Engineer: How does a nanobody grip a surface that mixes exposed aromatic and aliphatic side chains with many acidic ones? The target is a DUF6984 family protein from Neisseria.

Target sequence: MAHPRPLDEREQRLLAILTARIFPPYRHSNFRHCGLVLPLDDGGMGSLRFVCPDAAAEETGGILPVAEYQADDSDGIPVLATLYALSDGSLYEIGIWKADFQAVRDFPP

Starting nanobody: QVQLQESGGGLVQAGGSLRLSCATSTHLRNIVILAWFRQAPGKEREFVAVLFESSGKSDYANSVKNRFTISRDNAKNTVYLQMNSLKPEDTAVYYCAARRKRSYDSSPESAVNWGQGTQVTVSS

Folding the sequences together gives this model.
Amino acid sequence: MAHPRPLDEREQRLLAILTARIFPPYRHSNFRHCGLVLPLDDGGMGSLRFVCPDAAAEETGGILPVAEYQADDSDGIPVLATLYALSDGSLYEIGIWKADFQAVRDFPP
Amino acid sequence: QVQLQESGGGLVQAGGSLRLSCATSTHLRNIVILAWFRQAPGKEREFVAVLFESSGKSDYANSVKNRFTISRDNAKNTVYLQMNSLKPEDTAVYYCAARRKRSYDSSPESAVNWGQGTQVTVSS
Repeated sequence: MAHPRPLDEREQRLLAILTARIFPPYRHSNFRHCGLVLPLDDGGMGSLRFVCPDAAAEETGGILPVAEYQADDSDGIPVLATLYALSDGSLYEIGIWKADFQAVRDFPP
Repeated sequence: QVQLQESGGGLVQAGGSLRLSCATSTHLRNIVILAWFRQAPGKEREFVAVLFESSGKSDYANSVKNRFTISRDNAKNTVYLQMNSLKPEDTAVYYCAARRKRSYDSSPESAVNWGQGTQVTVSS
């Protein structure tokens, strides 16, 4: 079983980029996280699930896309990152999606 | 699992136009990436165009920019590739492919779903 870990430097940059791009309906929301992530097994794209140590295994009703960022990978293929949050303001996931479905090489640039 | 069905391929003269369709078995809001690829004989499959569903933004390979347009019809769960100013080097089998939004059921959504392909032949 994988263990939660802090975001690394590249992941912190990505989160900063995303939080600067919160969609207008959510701009005044206070999104929060505990600084820990689990990397997802997504074929090397680098998606991350946010975790908090004292969170119950609680599924809220809505997983909402609240920000996006798109840039090309080093091979010229577009990559989309989406920040997801729960309706209570907890950060849920950074989804990373490369358009040719291959592992990400250098993202964010 | 998303089923994808391409149509609209065929034979067209250089300079002509063709529109490919990719019908999906699920509502497009359930898809993160829908993309077109092509493969010519003796070549590797190459990226052509992508539609990111949440933003509605599209992007293209340099070889097709300003000639091809990806679009969607949410009511029909269908994505299109409008191909204008076609050239013989556009001759290929065209595939659509999709990656579904991640499920919360802890199974990773690792599979890309591919259509069977539709042949486009551009004659000089």

Analyst: It has to cover the nonpolar patches while accommodating the charges. All structures and outcomes here come from computation, not experiment. Numbering runs sequentially along each chain, not by an antibody scheme. Swaps are always in the binder, and the partners they touch belong to the target.

Engineer: What does Ser55→Ala/Pro108→Thr do?

Analyst: Ser55 in CDR2 grazes target Glu68, and Pro108 in CDR3 grazes Asp41. The pair is predicted to strengthen binding, making this the best design so far. Ala55 rests on Leu80, and binder Lys57 gains a salt bridge to Glu68. A methyl plausibly suits leucine, though neither swap is tested alone.

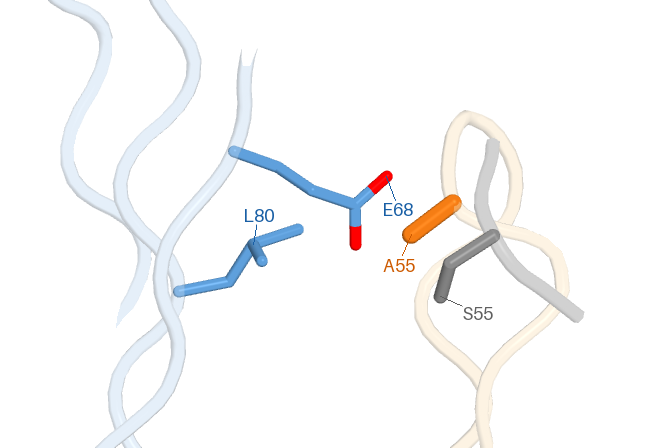
Ser55→Ala near Glu68 and Leu80, with the old side chain gray, the new one orange and target residues blue. Each close-up shows one of several predicted models, with close polar atoms joined by dashes; the text counts only contacts that most of the models share.

Engineer: On that design, what about Ala55→Ser/Tyr104→Phe/Ser107→Tyr/Glu109→Tyr?

Analyst: Ala55 touches Leu80. In CDR3, Tyr104 meets Glu59, Thr60 and Ile63, residues 107 and 109 bond to Asp41's backbone, and Glu109 also touches Asp42 and Trp97. The modelled interaction gets weaker. Both new tyrosines reach Leu40, but Ser55 hydrogen-bonds to Glu68 while Lys57 loses its bridge there, perhaps a poor trade.

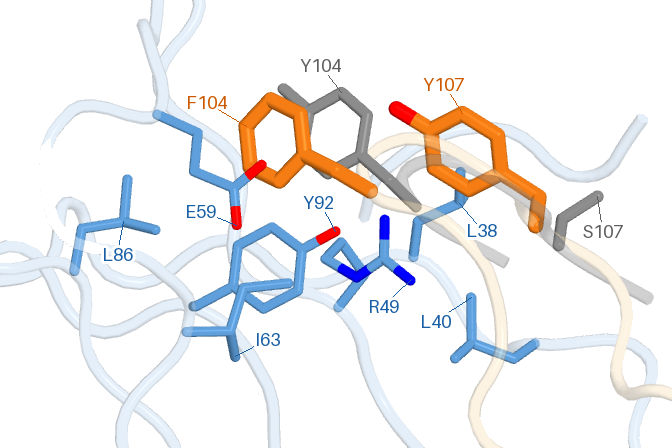
Tyr104→Phe/Ser107→Tyr with target Leu40, Arg49, Ile63 and Tyr92.

Engineer: And Ile33→Pro/Phe52→Leu/Asp59→Glu/Arg99→Lys?

Analyst: Ile33 in CDR1 and Arg99 in CDR3 touch target Phe101. In CDR2, Phe52 covers Gln70, Pro78, Leu80 and Trp97, and Asp59 hydrogen-bonds to Gln70. This is predicted to be very harmful. No reliable pose emerges, so disruption of the nonpolar core is only a guess.

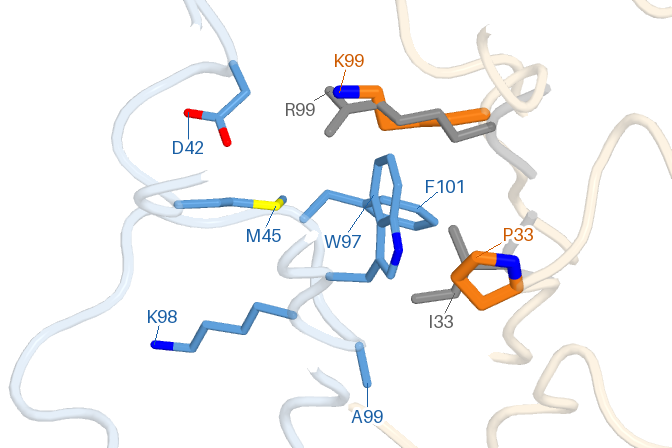
Arg99→Lys/Ile33→Pro, overlaid on the earlier pose, near target Trp97 and Phe101.

Engineer: How about Val32→Gly/Tyr104→Phe/Ser107→Glu/Glu109→Tyr?

Analyst: Val32 in CDR1 leans on target Trp97, Tyr104 lies by Glu59, Thr60 and Ile63, and the other two hold Asp41's backbone. Binding is predicted to improve, and this becomes the best design so far. Phe104 settles among Ile63, Tyr84, Tyr92 and Glu93, a largely nonpolar pocket that may favor a ring without a hydroxyl. Phe104 and Tyr109 also appear in a weaker variant, so context matters.

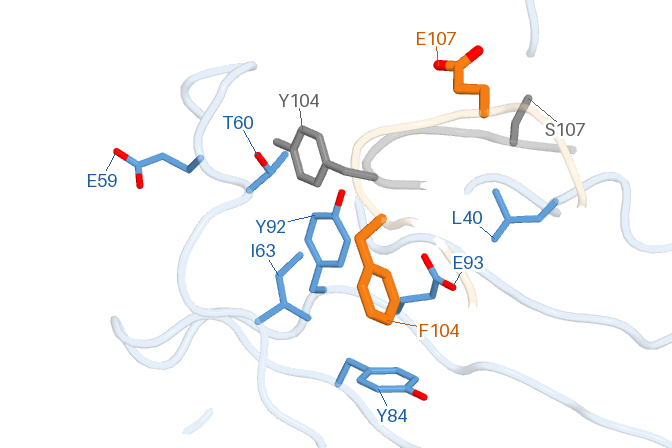
Tyr104→Phe/Ser107→Glu with target Leu40, Ile63, Tyr84 and Tyr92.

Engineer: From there, Lys57→Ser/Asp59→Glu/Asp105→Trp/Tyr109→Arg?

Analyst: Lys57 pairs with target Glu68, Asp59 bonds to Gln70, Tyr109 touches Asp42, and Asp105 in CDR3 has no stable partner. The swaps are predicted to weaken binding greatly. Ser57 bonds to Gln70 and Arg109 to Ser47, but these may not repay the lost salt bridge.

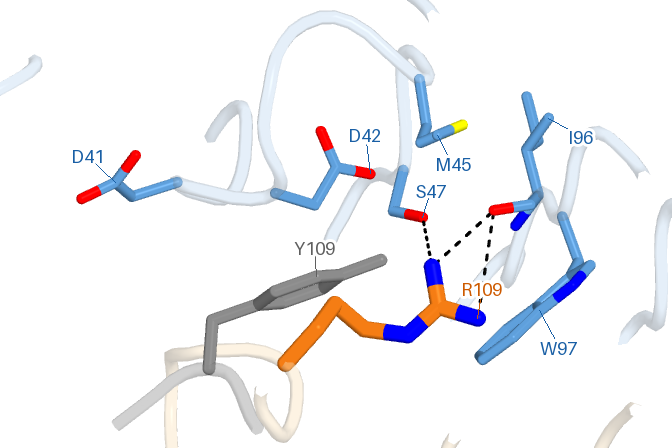
Tyr109→Arg with target Asp42, Ser47, Ile96 and Trp97.

Engineer: What happens with Asp105→Gly/Val112→Pro?

Analyst: Asp105 is unengaged, while Val112 in CDR3 sits against target Phe101. This is predicted to impair binding. Pro112 keeps that contact, and Gly105 takes over the backbone bond to Tyr92 from binder Phe104. Proline may strain the loop, but the contacts offer no clear cause.

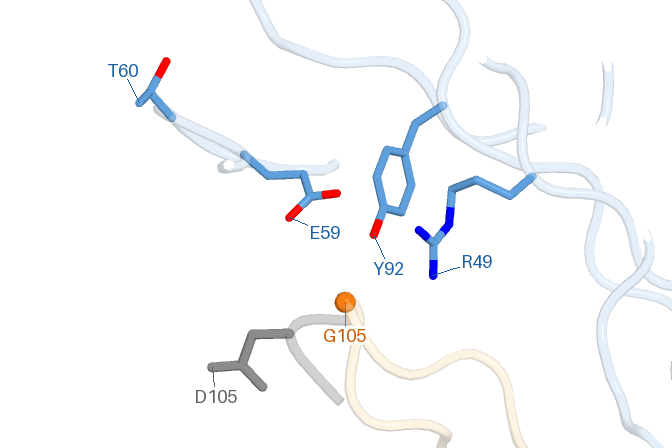
Asp105→Gly near target Arg49 and Tyr92.

Engineer: And Ala35→Leu/Arg99→Gly/Arg100→Pro/Asp105→Glu?

Analyst: Ala35 in CDR1 skims target Ala99 and Phe101, Arg99 lies on Trp97, Arg100 brushes it, and Asp105 is free. The modelled interaction gets much weaker. Leu35 and Pro100 reach Trp97, but binder Ile33, Val50 and Phe52 each lose a contact, suggesting that the reshaped core fits poorly.

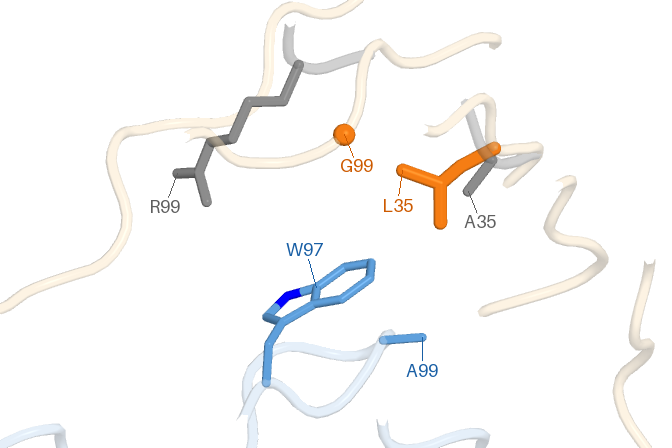
Arg99→Gly/Ala35→Leu near target Trp97 and Ala99, with the old binder overlaid on the new pose.

Engineer: What of Ile33→Leu/Phe52→Leu/Arg102→Tyr/Val112→Asn?

Analyst: Ile33, Phe52 and Val112 together cover target Pro78, Leu80, Trp97 and Phe101, while Arg102 in CDR3 bridges to Glu93. Severe weakening is predicted, with no dependable pose. Both variants changing Ile33 and Phe52 together end this way, hinting that shape matters as well as hydrophobicity.

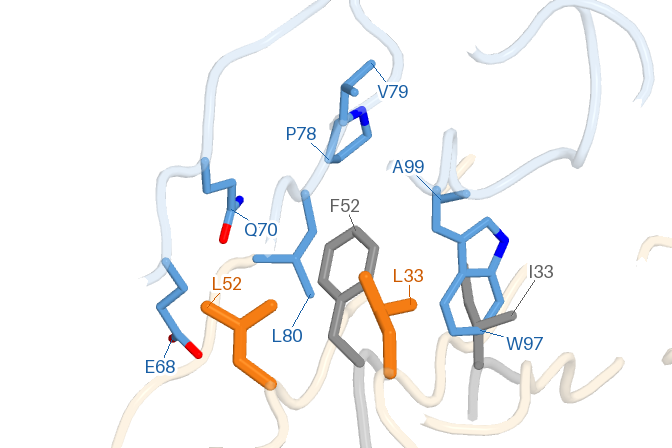
Phe52→Leu/Ile33→Leu near target Pro78, Leu80 and Trp97.

Engineer: Then Ala55→Ser/Lys57→Ser/Glu107→Gly/Val112→Asp?

Analyst: Ala55 lightly touches target Glu68 and Leu80, Lys57 pairs with Glu68, Glu107 has no lasting contact, and Val112 meets Phe101. The set is predicted to impair binding sharply. The salt bridge disappears again, and Asp112 puts a charge against Phe101, which loses binder Phe37. Either could be costly.

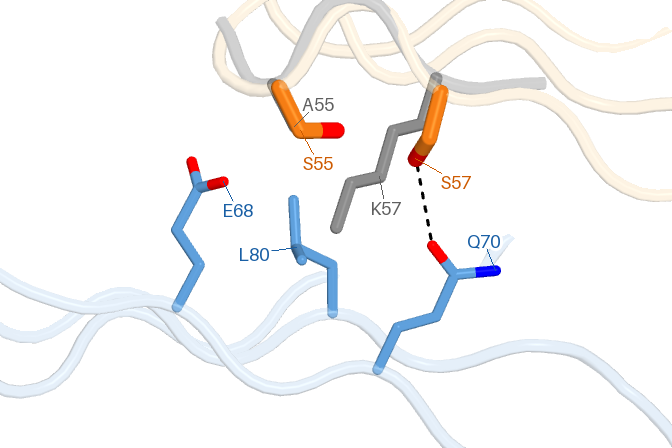
Lys57→Ser/Ala55→Ser with target Glu68, Gln70 and Leu80.

Engineer: How does Ala35→Pro/Ala97→Leu/Phe104→Trp/Tyr109→Asn fare?

Analyst: Binder Ala35 and Ala97 border target Phe101, Phe104 fills the Tyr92 pocket, and Tyr109 touches Asp42. The modelled interaction gets far weaker. The pose shifts, Trp104 moves toward Leu40 and Trp97, and Asn109 bonds to Asp41. The larger side chains may not fit the original spaces.

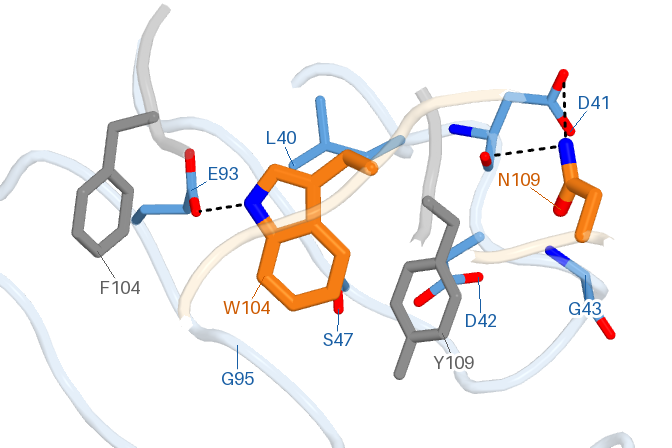
Phe104→Trp/Tyr109→Asn near target Leu40, Asp41 and Glu93, with the old binder overlaid on the new pose.

Engineer: And Ser54→Phe/Arg100→Tyr/Arg102→Thr?

Analyst: Ser54 in CDR2 is unengaged, Arg100 grazes target Trp97, and Arg102 pairs with Glu93 despite nearby Arg49. These are predicted to be very harmful. Phe54 gains Trp97, but Thr102 holds nothing, so the missing charge pair is a likely contributor.

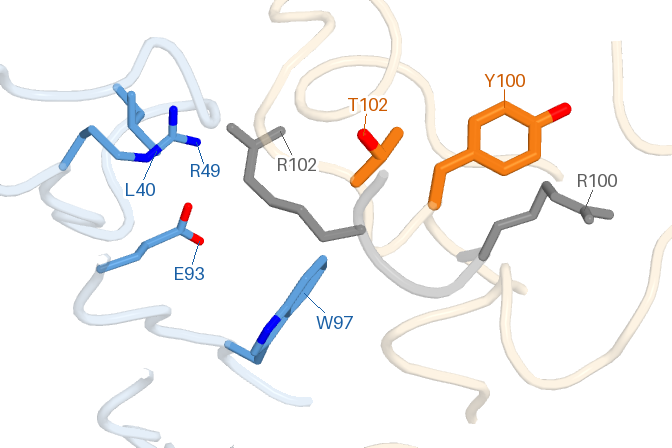
Arg102→Thr/Arg100→Tyr with target Arg49, Glu93 and Trp97.

Engineer: What about Phe52→Trp/Tyr109→Thr/Val112→Pro?

Analyst: Phe52 spans target Gln70, Pro78, Leu80 and Trp97, Tyr109 meets Asp42, and Val112 meets Phe101. Binding is predicted to weaken substantially. Trp52 adds Val79 and Ala99, yet binder Phe104 slips off Tyr84 and Glu93. The bulkier ring or the proline may unsettle the fit.

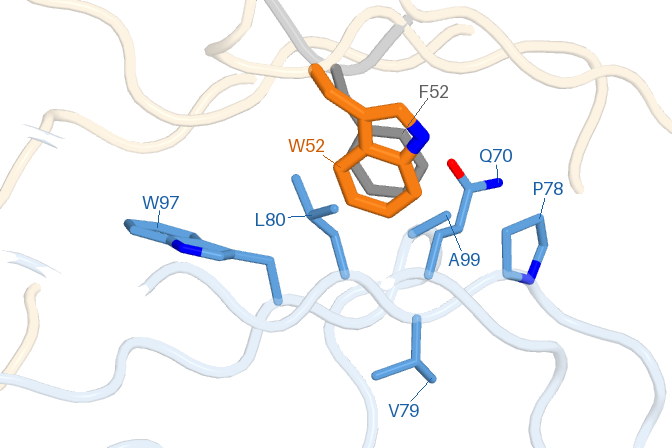
Phe52→Trp with target Pro78, Val79, Leu80 and Trp97.

Engineer: And Glu53→Val/Ser58→Thr/Asp105→Gly?

Analyst: Neither the two CDR2 residues nor Asp105 holds the target steadily. The trio is predicted to be helpful and gives the best design so far. The new residues make no stable contacts either, but binder Ser106 gains a backbone bond to Arg49. Shedding two negative charges may suit this acidic target. The result also casts suspicion on Pro112, Gly105's partner in the earlier, weaker variant.

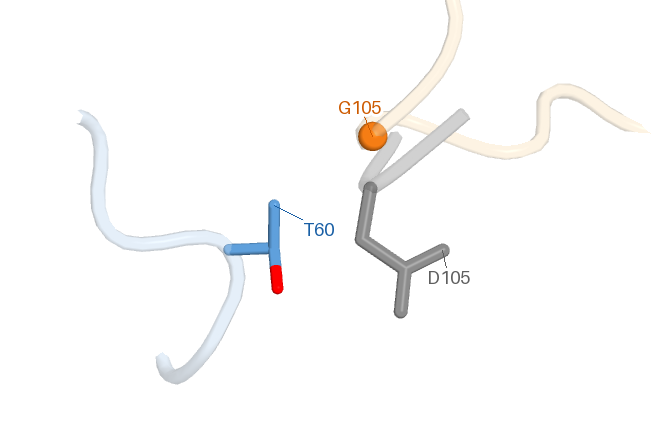
Asp105→Gly near target Thr60.

Engineer: Building on that, Arg99→Tyr/Arg102→Phe?

Analyst: Arg99 bonds to target Asp42's backbone and lies on Trp97, while Arg102 bridges to Glu93. The modelled interaction becomes much weaker. Tyr99 touches Trp97 and Phe101, but Phe102 finds no partner. Extra rings apparently cannot replace the arginines' polar bonds.

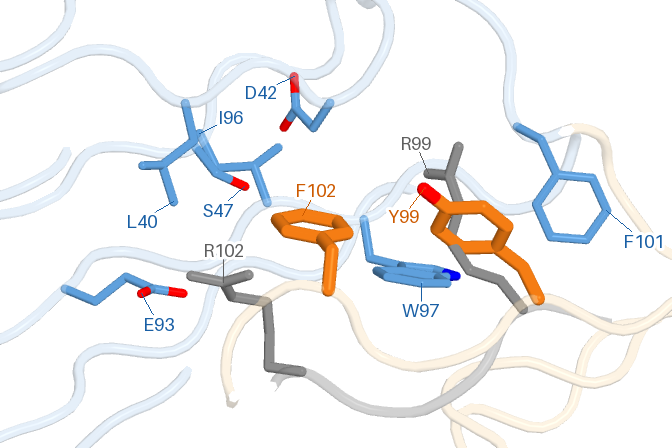
Arg99→Tyr/Arg102→Phe with target Asp42, Glu93, Trp97 and Phe101.

Engineer: What does Val50→Tyr/Thr108→Tyr do?

Analyst: Val50 in CDR2 nestles against target Pro78 and Ala99, and Thr108 touches Asp41. A large loss of binding is predicted. Tyr108 stays on Asp41 and Tyr50 reaches Gln70 and Trp97, but binder Phe47 loses Ile77 and Phe52 loses Pro78. That suggests crowding around position 50.

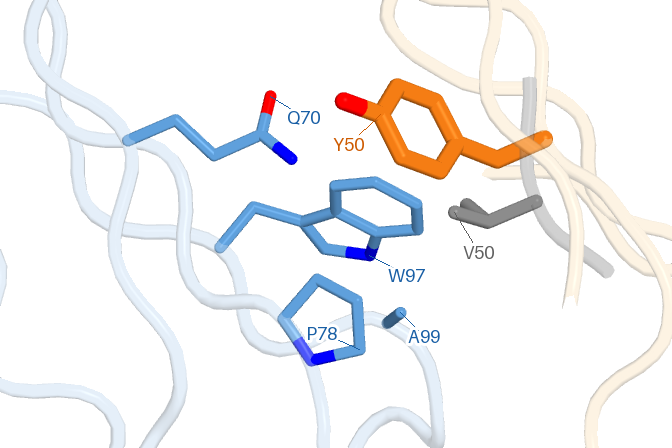
Val50→Tyr with target Gln70, Pro78, Trp97 and Ala99.

Engineer: And Ala55→His/Arg99→Trp/Phe104→Glu/Ser106→Gln?

Analyst: Ala55 skims target Glu68 and Leu80, Arg99 holds Asp42 and Trp97, Phe104 occupies its pocket, and Ser106 bonds to Arg49. This is predicted to impair binding severely, and no credible pose forms. A carboxylate would probably suit that pocket poorly, beside Glu93, but blame cannot be assigned.

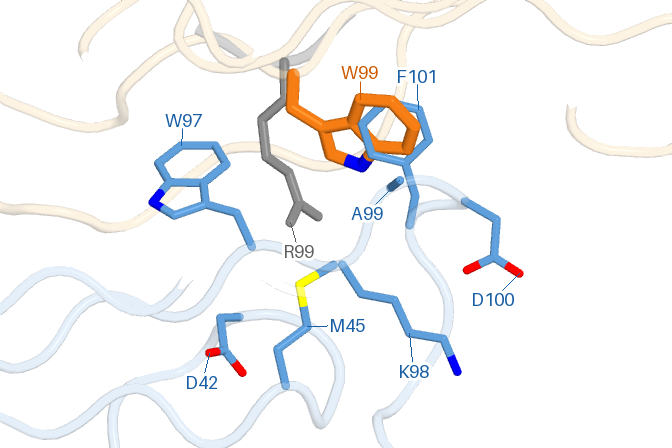
Arg99→Trp, overlaid on the earlier pose, near target Asp42, Trp97 and Phe101.

Engineer: How about Ala97→Thr/Arg102→Ile/Phe104→Gly?

Analyst: Ala97 touches target Phe101, Arg102 pairs with Glu93, and Phe104 contacts Ile63, Tyr84 and Tyr92. The swaps are predicted to be highly harmful. Thr97 keeps its contact, but Ile102 is unengaged and Gly104 merely brushes Ile63, probably removing two anchors at once.

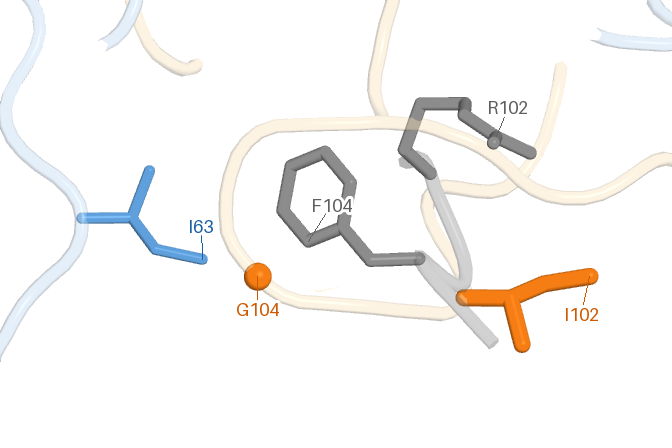
Phe104→Gly/Arg102→Ile near target Ile63, with the old binder overlaid on the new pose.

Engineer: Which design is best overall?

Analyst: The one carrying Val32→Gly/Glu53→Val/Ser55→Ala/Ser58→Thr/Tyr104→Phe/Asp105→Gly/Ser107→Glu/Pro108→Thr/Glu109→Tyr. It is predicted to bind far more strongly than the start, with a confidently modelled interface.

Final sequence: QVQLQESGGGLVQAGGSLRLSCATSTHLRNIGILAWFRQAPGKEREFVAVLFVSAGKTDYANSVKNRFTISRDNAKNTVYLQMNSLKPEDTAVYYCAARRKRSFGSETYSAVNWGQGTQVTVSS

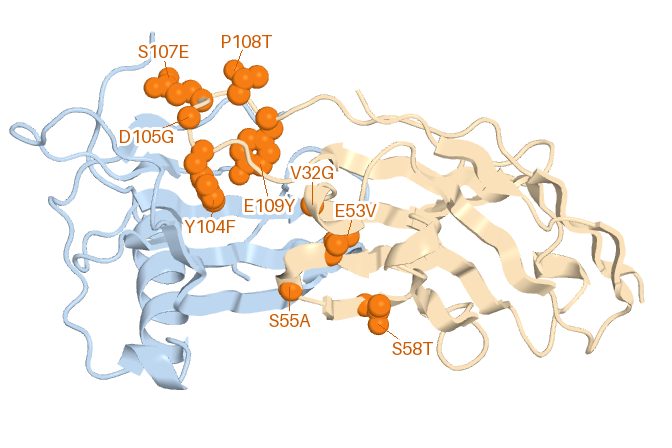
The final complex, with the target pale blue, the binder pale orange and side chains that differ from the start as orange spheres.

Engineer: So what does this target want?

Analyst: The predictions favor a closely fitted nonpolar core. Binder Ile33, Phe37, Phe47, Val50, Phe52 and Val112, with small alanines at 35 and 97, cover target Pro78, Leu80, Trp97 and Phe101. Binder Phe104 fills the pocket by target Ile63, Tyr84 and Tyr92, and Tyr109 lies over Leu40 and Trp97.

Around that core, they favor positive side chains: binder Lys57 for target Glu68, Arg102 for Glu93, and Arg99 for Asp42's backbone. They disfavor losing those charges, resizing core residues, or placing proline or polar groups at 112, and possibly idle acidic residues too. Since every variant combines swaps, these single-position preferences remain inferences.